Target, a DUF4160 domain-containing protein from Granulicella: MPTILRFRGFNIMVFTDDHEPAHIHARGRGVQAVFLLNCAGGPVLLQRSEGTTVAEEAALARFITENRAILCEAWEELHGHTRSA

Starting binder, a nanobody (VHH) of 118 residues: QVQLVESGGGLVQAGGSLRLSCAASGSIDSIDQMGWYRQAPGKERELVAAILILIDFAYYADSVKGRFTISRDNAKNTVYLQMNSLKPEDTAVYYCAALDEYGDYPYWGQGTQVTVSS

Structure prediction before any mutation:
């Protein structure tokens, strides 16, 4: 899983499972959270977390949402075009 | 602590080309993304093109795909926007932006005017 961006001590990473909808894995500072991108439409959703605080999860969701278009295209580049627009 | 200096804007006829440059200086080791936004009068600022530096991936807005090319000179920490087949609707102030590893706010240049006459 390559790191696409960094955010306040988190590596923002693309999840590479080819059967899953696009996910973002945020790892850093001994903690992690996973977000569903919803590239076809809909909100970025926290799917699971381990050790992150509510404030960290909210900040991560906002950052991922603000960069969603870029992250979705990067995800498609890394996995090939597995989703319809 | 990052300074961005744009250059290359100007007046050009429709169908023409311009190349914008953005040189970054200061605390540049932490920059993860550099790119270009534009803002036309009465419109919101929109993302035009960006490079994700960590994976060397270029993103383009649909309105410019096939006409604009973003590139980066790693040695000089400079990004370029080659704008071909320019249209009057490309008229805007073009802003260089950089996002660091903290990701709170992008750094912005002062902007460079691009005017495309028909």
């Amino acid at each position: 899983m390559p790191t696409i961006l960094r955010f306040r001590g988190f590596n923002i990473m693309v999840f590479t499972d080819d059967h899953e909808p696009a996910h973002i894995h945020a790892r850093g500072r001994g903690v992690q959270a996973v977000f569903l991108l919803n590239c076809a439409g809909g909100p970025v959703l926290l799917q699971r977390s381990e050790g992150t605080t509510v404030a960290e999860e909210a900040a991560l969701a906002r950052f991922i949402t603000e960069n969603r278009a870029i992250l979705c295209e990067a995800w498609e580049e890394l996995h090939g075009h597995t989703r319809s627009a | 602590q990052v300074q961005l200096v744009e250059s290359g804007g100007g007046l050009v006829q429709a169908g023409g080309s311009l190349r914008l440059s953005c040189a970054a200086s200061g605390s540049i080791d932490s920059i993860d993304q550099m790119g270009w936004y534009r803002q036309a009068p009465g419109k919101e600022r929109e993302l035009v093109a960006a490079i994700l530096i960590l994976i060397d991936f270029a993103y383009y807005a649909d309105s410019v795909k096939g006409r604009f090319t973003i590139s980066r000179d790693n040695a000089k920490n400079t990004v370029y926007l080659q704008m071909n087949s320019l249209k009057p609707e490309d008229t805007a102030v073009y802003y260089c932006a950089a996002l660091d590893e903290y990701g709170d706010y992008p750094y912005w240049g002062q902007g460079t005017q691009v005017t495309v006459s028909s």

Residues were numbered sequentially along each chain, not by an antibody scheme. All structures, and all judgments of whether binding rose, fell or held, came from computation rather than measurement.

The site had two parts. One was the target's strand from Ile4 to Phe7, flanked by the loop residues Pro2, Thr3, Arg8 and Gly9. The other was a helical surface comprising Phe63, Asn67, Ala69, Ile70, Glu73, Ala74, Glu77 and Leu78.

In the starting model, the binder's CDR1 and CDR3 supplied acidic side chains to the target's Arg6 and Arg8. Its CDR2 laid aliphatic residues along Thr3 to Leu5 and aromatic residues on the helical surface, where the binder's framework Lys65 also paired with the target's Glu73.

## Candidate 1

I55M and G103F on the binder: predicted binding sharply down against the starting design, the first running best. The binder's Ile55 in CDR2 had packed against the target's Ile4, while Gly103 in CDR3 had only grazed the target's Phe7 and Phe63. The variant could not be placed reliably, so its contacts were unknown. Methionine is more flexible than isoleucine, and phenylalanine adds bulk while restricting a backbone that glycine leaves free. Either could have been responsible.

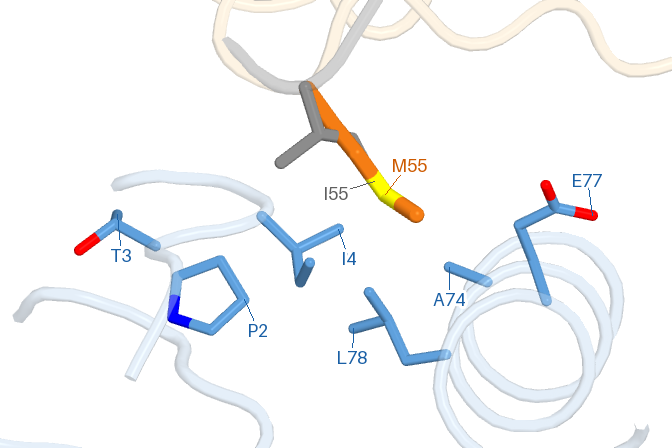
The binder's I55M near the target's Thr3, Ile4 and Ala74, with the old side chain gray, the new one orange and target residues blue. Here and below, any dashes link polar atoms that lie close in one sampled model; the text counts only contacts that most of the models share.

## Candidate 2

When Y59L and Y102V were introduced into the running best, predicted binding was greatly weakened. The binder's Tyr59 in CDR2 had rested across the target's Ala69, Ile70 and Glu73, and Tyr102 in CDR3 had formed a backbone-to-backbone hydrogen bond with the target's Arg8. No trustworthy complex emerged. Leucine may have covered the helix less well than a flat ring, or the branched valine may have bent the loop.

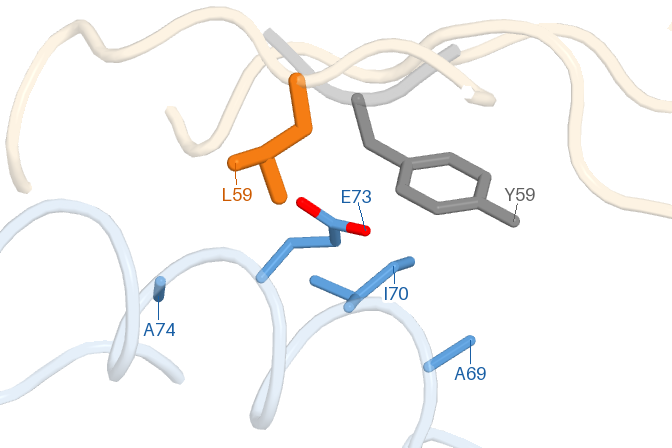
The binder's Y59L beside the target's Ala69, Ile70, Glu73 and Ala74.

## Candidate 3

The modeled complex suggested that A50N loosened binding considerably. The binder's Ala50 in CDR2 had made only glancing contact with the target's Ile70, and the asparagine variant had no dependable placement. Since the replacement came alone, it seemed that this position had little room for a larger, polar group next to a hydrophobic side chain.

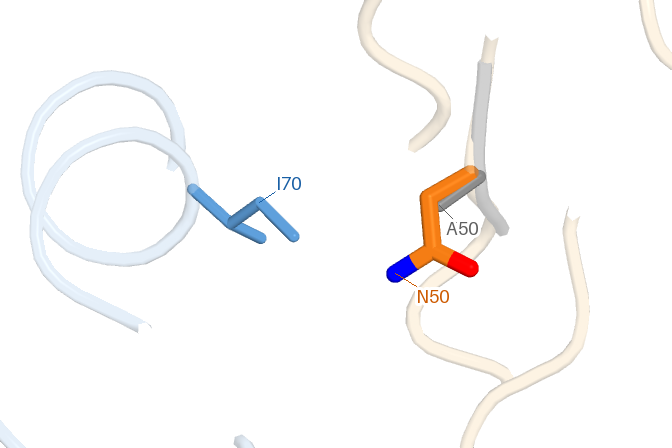
The binder's A50N near the target's Ile70, with the variant laid onto the earlier design's pose.

## Candidate 4

For the I55T and F57Y variant, the predicted strength of binding shrank sharply. The binder's Ile55 had lain against the target's Ile4, and Phe57, also in CDR2, against the target's Glu73, Ala74 and Glu77. How the variant sat on the target was uncertain. Both replacements added a hydroxyl to a nonpolar side chain, which can be costly if it is buried without a partner, but their effects could not be separated.

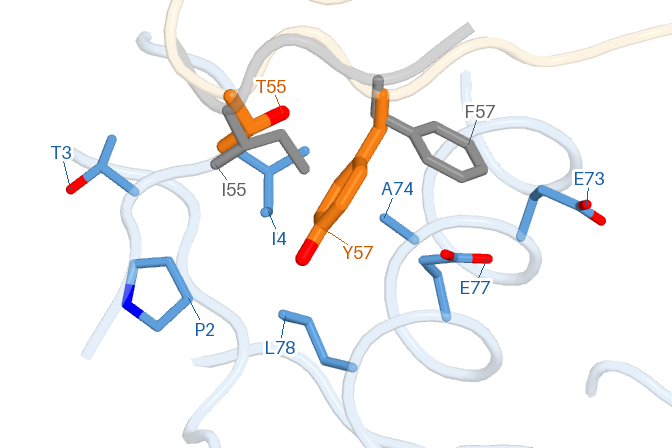
The binder's F57Y and I55T near the target's Ile4, Glu73, Ala74 and Glu77.

## Candidate 5

L54Y on the binder: computed binding far down against the running best. The binder's Leu54 in CDR2 had packed on the target's Thr3 and Leu5, at the start of the strand. With tyrosine, the model settled on no convincing arrangement. The long, rigid ring presumably fitted this spot less well than leucine.

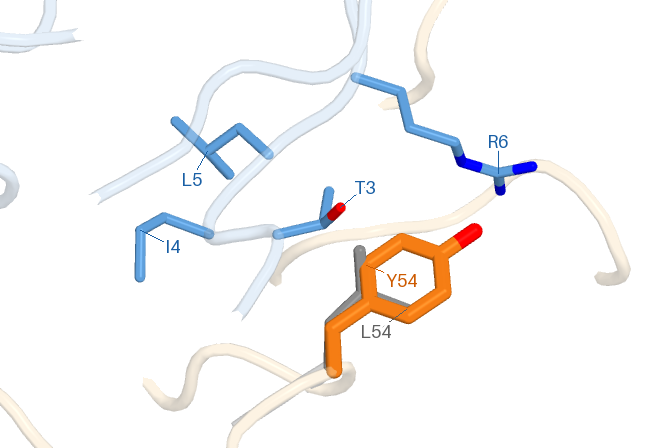
The binder's L54Y beside the target's Thr3, Ile4, Leu5 and Arg6.

## Candidate 6

When M34I and Y102Q were introduced, predicted binding was improved. The binder's residue 34 in CDR1 had no consistent contact with the target as either methionine or isoleucine. Gln102 kept the backbone hydrogen bond that Tyr102 had made to the target's Arg8, so that bond did not need the ring. The binder's Phe57 lost its contact with the target's Ala74, and Glu101 lost a backbone hydrogen bond to the target's Phe7. The contacts therefore did not explain the gain. Both replacements were carried forward in the new running best.

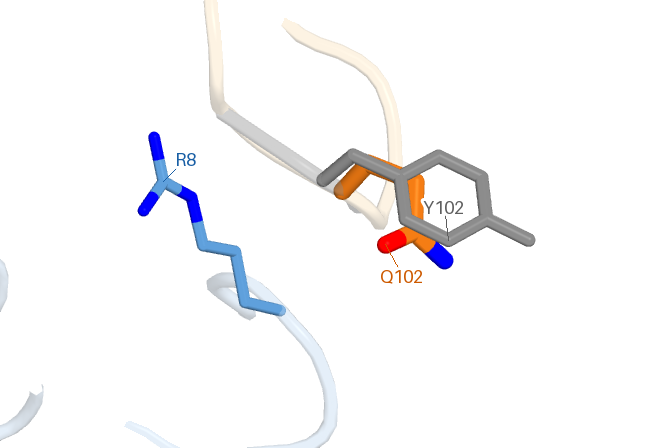
The binder's Y102Q next to the target's Arg8.

## Candidate 7

The modeled complex suggested that L54Y with E101Q bound far more loosely than the running best. The binder's Tyr54 retained leucine's contact with the target's Thr3 and also reached Arg6, packing on it and forming a hydrogen bond. In CDR3, the binder's Gln101 still lay against Arg6, but a hydrogen bond took the place of Glu101's salt bridge. The lost charge pairing was a plausible cost, although Tyr54 had already fared badly alone. New hydrogen bonds did not guarantee a better design.

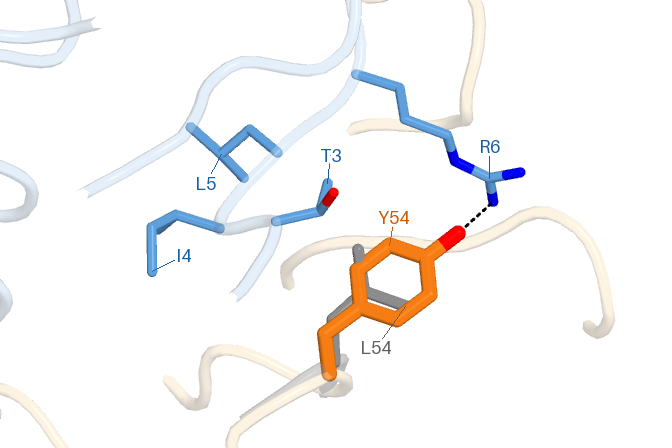
The binder's L54Y alongside the target's Thr3 to Arg6.

## Candidate 8

For the D32E and Y59V variant, the expected strength of binding fell steeply. The binder's Asp32 in CDR1 had packed on the target's Leu5 and Arg6, hydrogen-bonded to the Arg6 backbone and formed a salt bridge with its side chain. Tyr59 had covered the target's Ala69, Ile70 and Glu73. The variant's position could not be resolved. Glutamate keeps the charge but may have overshot a closely fitted arrangement, while valine offers much less surface than tyrosine.

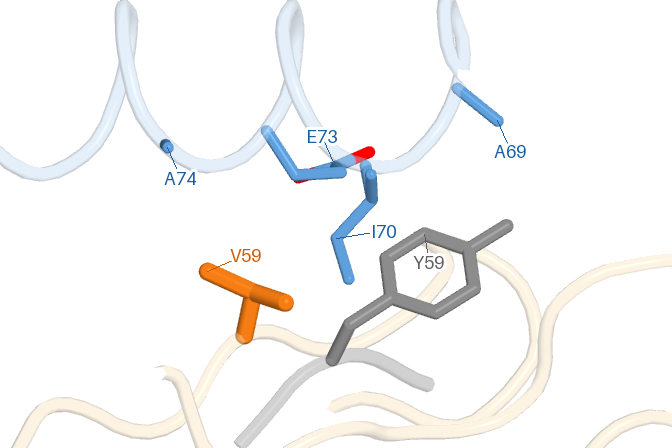
The binder's Y59V facing the target's Ala69, Ile70, Glu73 and Ala74.

## Candidate 9

L52M and E101Y on the binder: predicted binding heavily down. The binder's Leu52 in CDR2 had touched the target's Ile4 and Ile70, bridging the two parts of the site, and Glu101 had paired with the target's Arg6. No credible complex was obtained. Tyrosine could not supply that salt bridge, and methionine changed the shape of the hydrophobic bridge, so either might have contributed.

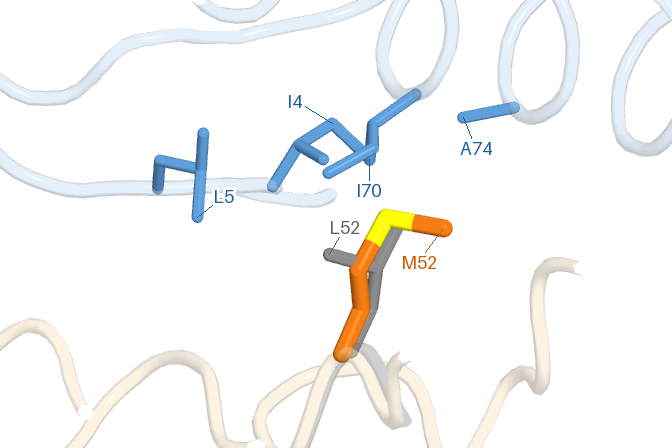
The binder's L52M among the target's Ile4, Leu5, Ile70 and Ala74.

## Candidate 10

When L52G was introduced into the running best, modeled binding was greatly weakened. The replacement removed the binder side chain that had packed against the target's Ile4 and Ile70, and the variant could not be positioned with any certainty. Glycine probably left a gap between strand and helix, and may also have made CDR2 more flexible.

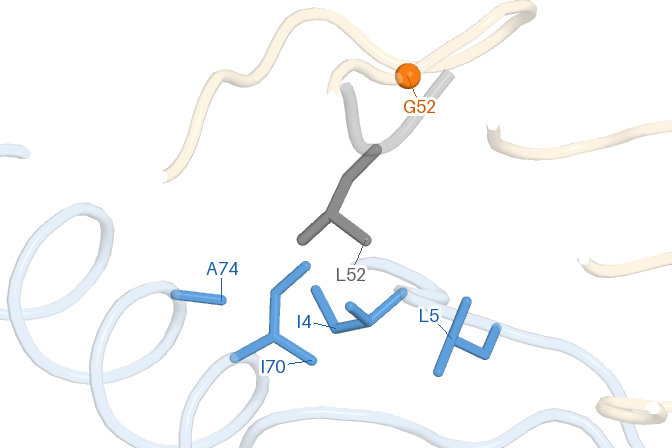
The binder's L52G near the target's Ile4, Leu5, Ile70 and Ala74, with the variant laid onto the earlier design's pose.

## Candidate 11

The modeled complex suggested that Q33V tightened binding. The binder's Gln33 in CDR1 had brushed the target's Leu5, Asn67 and Ile70, whereas valine lightly touched just Leu5 and Ile70. With no contact added, the benefit probably came from exchanging a polar amide for a compact nonpolar group beside hydrophobic residues. Val33 was carried into the running best.

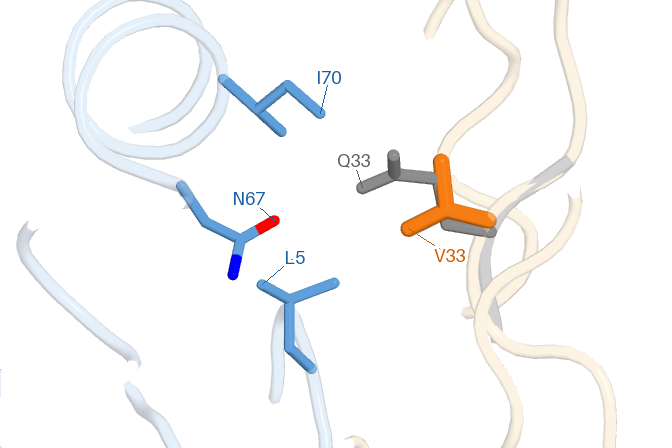
The binder's Q33V near the target's Leu5, Asn67 and Ile70.

## Candidate 12

For the Y59F variant, the predicted strength of binding shrank. The binder's Phe59 still packed on the target's Ile70 and Glu73 but no longer reached Ala69. The binder's framework shifted its contacts too: Leu47 lost Ile70, and Lys65 lost its salt bridge with Glu73. An unfavorable approach of the binder's Asp62 to Glu73 also disappeared, without making up the difference. Because only a hydroxyl had been removed, the full tyrosine appeared to help seat this side of the binder on the helix.

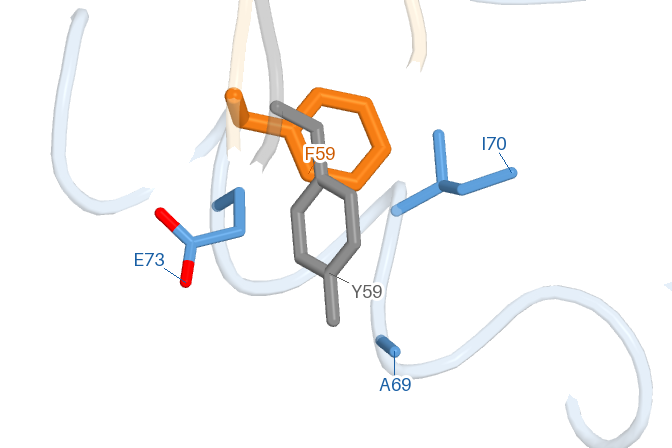
The binder's Y59F against the target's Ala69, Ile70 and Glu73.

## Candidate 13

I55V and L99F on the binder: computed binding far down against the running best. The binder's Ile55 had packed on the target's Ile4, and Leu99 in CDR3 on the target's Phe63. The variant yielded no reliable binding geometry. Valine may have been too short at one contact, or phenylalanine too bulky at the other.

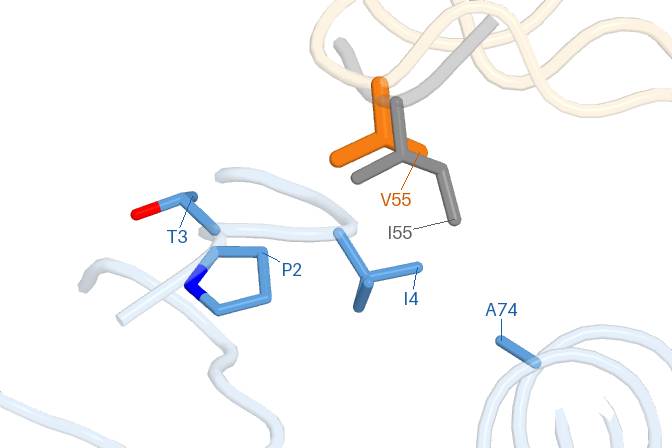
The binder's I55V near the target's Pro2, Thr3, Ile4 and Ala74.

## Candidate 14

When V33L and Y105K were introduced, predicted binding was improved. The binder's Leu33 packed properly on the target's Leu5 and Ile70, which valine had only skimmed. The binder's Leu52 also gained contact with Leu5, while Leu99 lost the target's Phe63. Residue 105 in CDR3 had no lasting target contact before or after. Better filling of the hydrophobic patch was the likeliest explanation, though an indirect effect of Lys105 could not be excluded. Both replacements entered the running best.

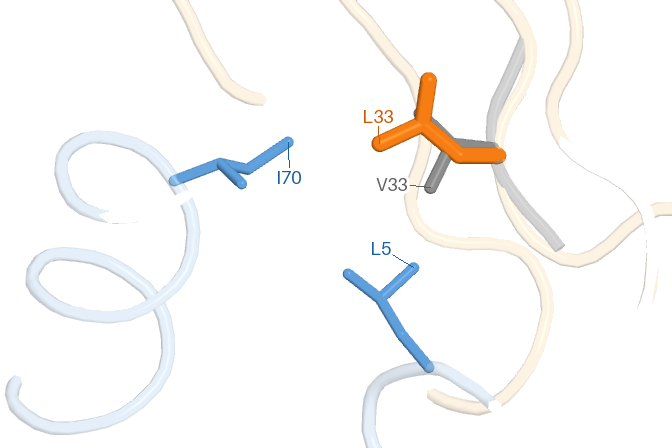
The binder's V33L beside the target's Leu5 and Ile70.

## Candidate 15

The modeled complex suggested that E101Q with G103R loosened binding. The binder's Gln101 stayed against the target's Arg6 without the salt bridge, and it formed a backbone hydrogen bond to Arg8 while Gln102 lost its own. Arg103 only grazed the target's Phe7, whereas glycine had also been near Arg6 and Phe63. Added packing of the binder's Leu54 on Leu5 and Arg6, and of Leu99 on Phe63, did not compensate. Both replacements made CDR3 more positive, which probably suited the target's arginines poorly.

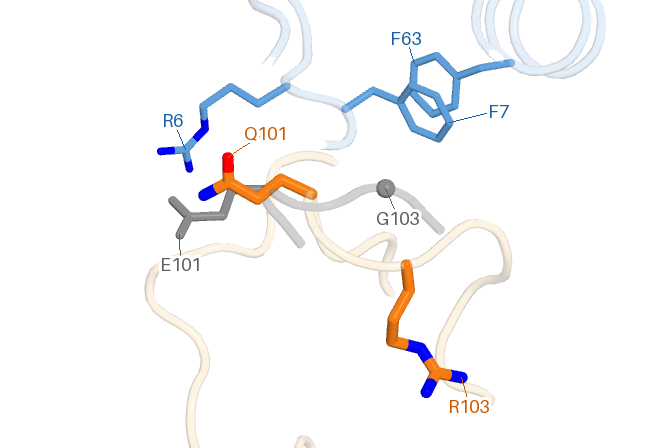
The binder's E101Q and G103R near the target's Arg6, Phe7 and Phe63.

## Candidate 16

For the L33Y variant, the predicted strength of binding shrank sharply. The binder's Tyr33 packed on the target's Leu5 and Ile70 just as leucine had, so the contacts alone did not explain the loss. Taken with the glutamine, valine and leucine results, it suggested a space suited to a modest aliphatic group, and less so to a polar amide or a large hydroxyl-bearing ring.

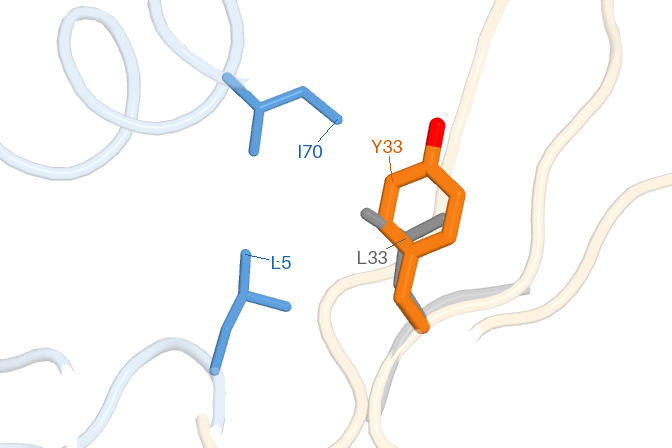
The binder's L33Y beside the target's Leu5 and Ile70.

## Candidate 17

Q102D on the binder: predicted binding about flat against the running best. The binder's Asp102 preserved the backbone hydrogen bond to the target's Arg8 but formed no salt bridge with it, and Leu99 regained contact with the target's Phe63. Position 102 seemed to act mainly through its backbone, leaving the added charge with little to do. Gln102 was retained.

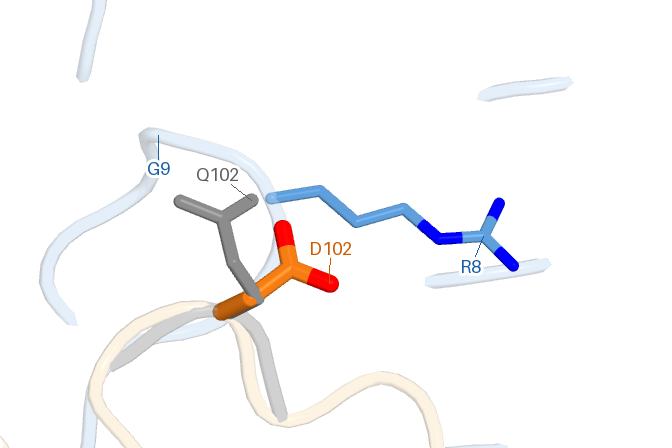
The binder's Q102D near the target's Arg8 and Gly9.

## Candidate 18

When I55S and Q102R were introduced into the running best, predicted binding was weakened. The binder's Ser55 no longer held the target's Ile4. Arg102 kept the backbone hydrogen bond but placed a positive charge close to the target's Arg8. Elsewhere on the binder, Leu52 lost its contact with Leu5, Leu99 regained Phe63, and Asp62 no longer crowded Glu73. Lost hydrophobic packing and charge repulsion were both plausible causes.

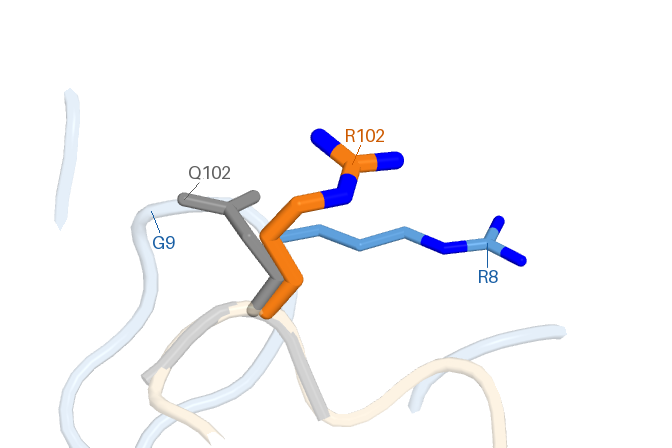
The binder's Q102R near the target's Arg8 and Gly9.

## The resulting design

The best design overall was candidate 14: QVQLVESGGGLVQAGGSLRLSCAASGSIDSIDLIGWYRQAPGKERELVAAILILIDFAYYADSVKGRFTISRDNAKNTVYLQMNSLKPEDTAVYYCAALDEQGDKPYWGQGTQVTVSS

It differed from the start by Q33L, M34I, Y102Q and Y105K. Its predicted binding was far better, and its interface was modeled with confidence.

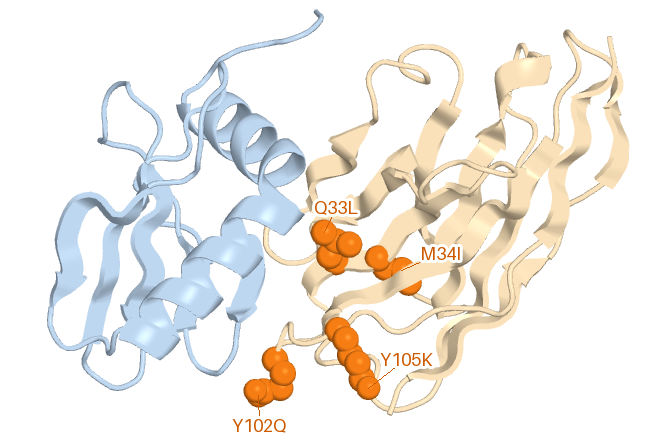
The whole final complex, with the target pale blue, the binder pale orange and the side chains that differ from the start as orange spheres.

## What the target wants from a binder

The predictions favored aliphatic packing on the target's Ile4, Leu5 and Ile70. The binder's Leu33 and Leu52 joined strand to helix, with Leu54 on Thr3 and Ile55 on Ile4. Every variant that altered Ile55 fared worse, though each carried a second replacement.

On the helix, the favored design kept Tyr59, hydroxyl included, over the target's Ala69, Ile70 and Glu73. Its Phe57 lay on Glu73 and Glu77, and its Lys65 paired with Glu73, despite the like-charged Asp62 nearby.

At the target's arginines, the predictions favored keeping the binder's acids: Asp32 and Glu101 for Arg6, and Asp104 for Arg8. This evidence was less direct, since the first two were only changed in paired replacements and Asp104 was never varied. Position 102 bonded to Arg8 through its backbone and accepted glutamine or aspartate about equally.

The clearest things to avoid were tyrosine at binder positions 33 and 54, asparagine at 50, glycine at 52 and phenylalanine at 59. From paired replacements only, the predictions also argued against neutralizing Glu101 or placing arginine at 102 or 103.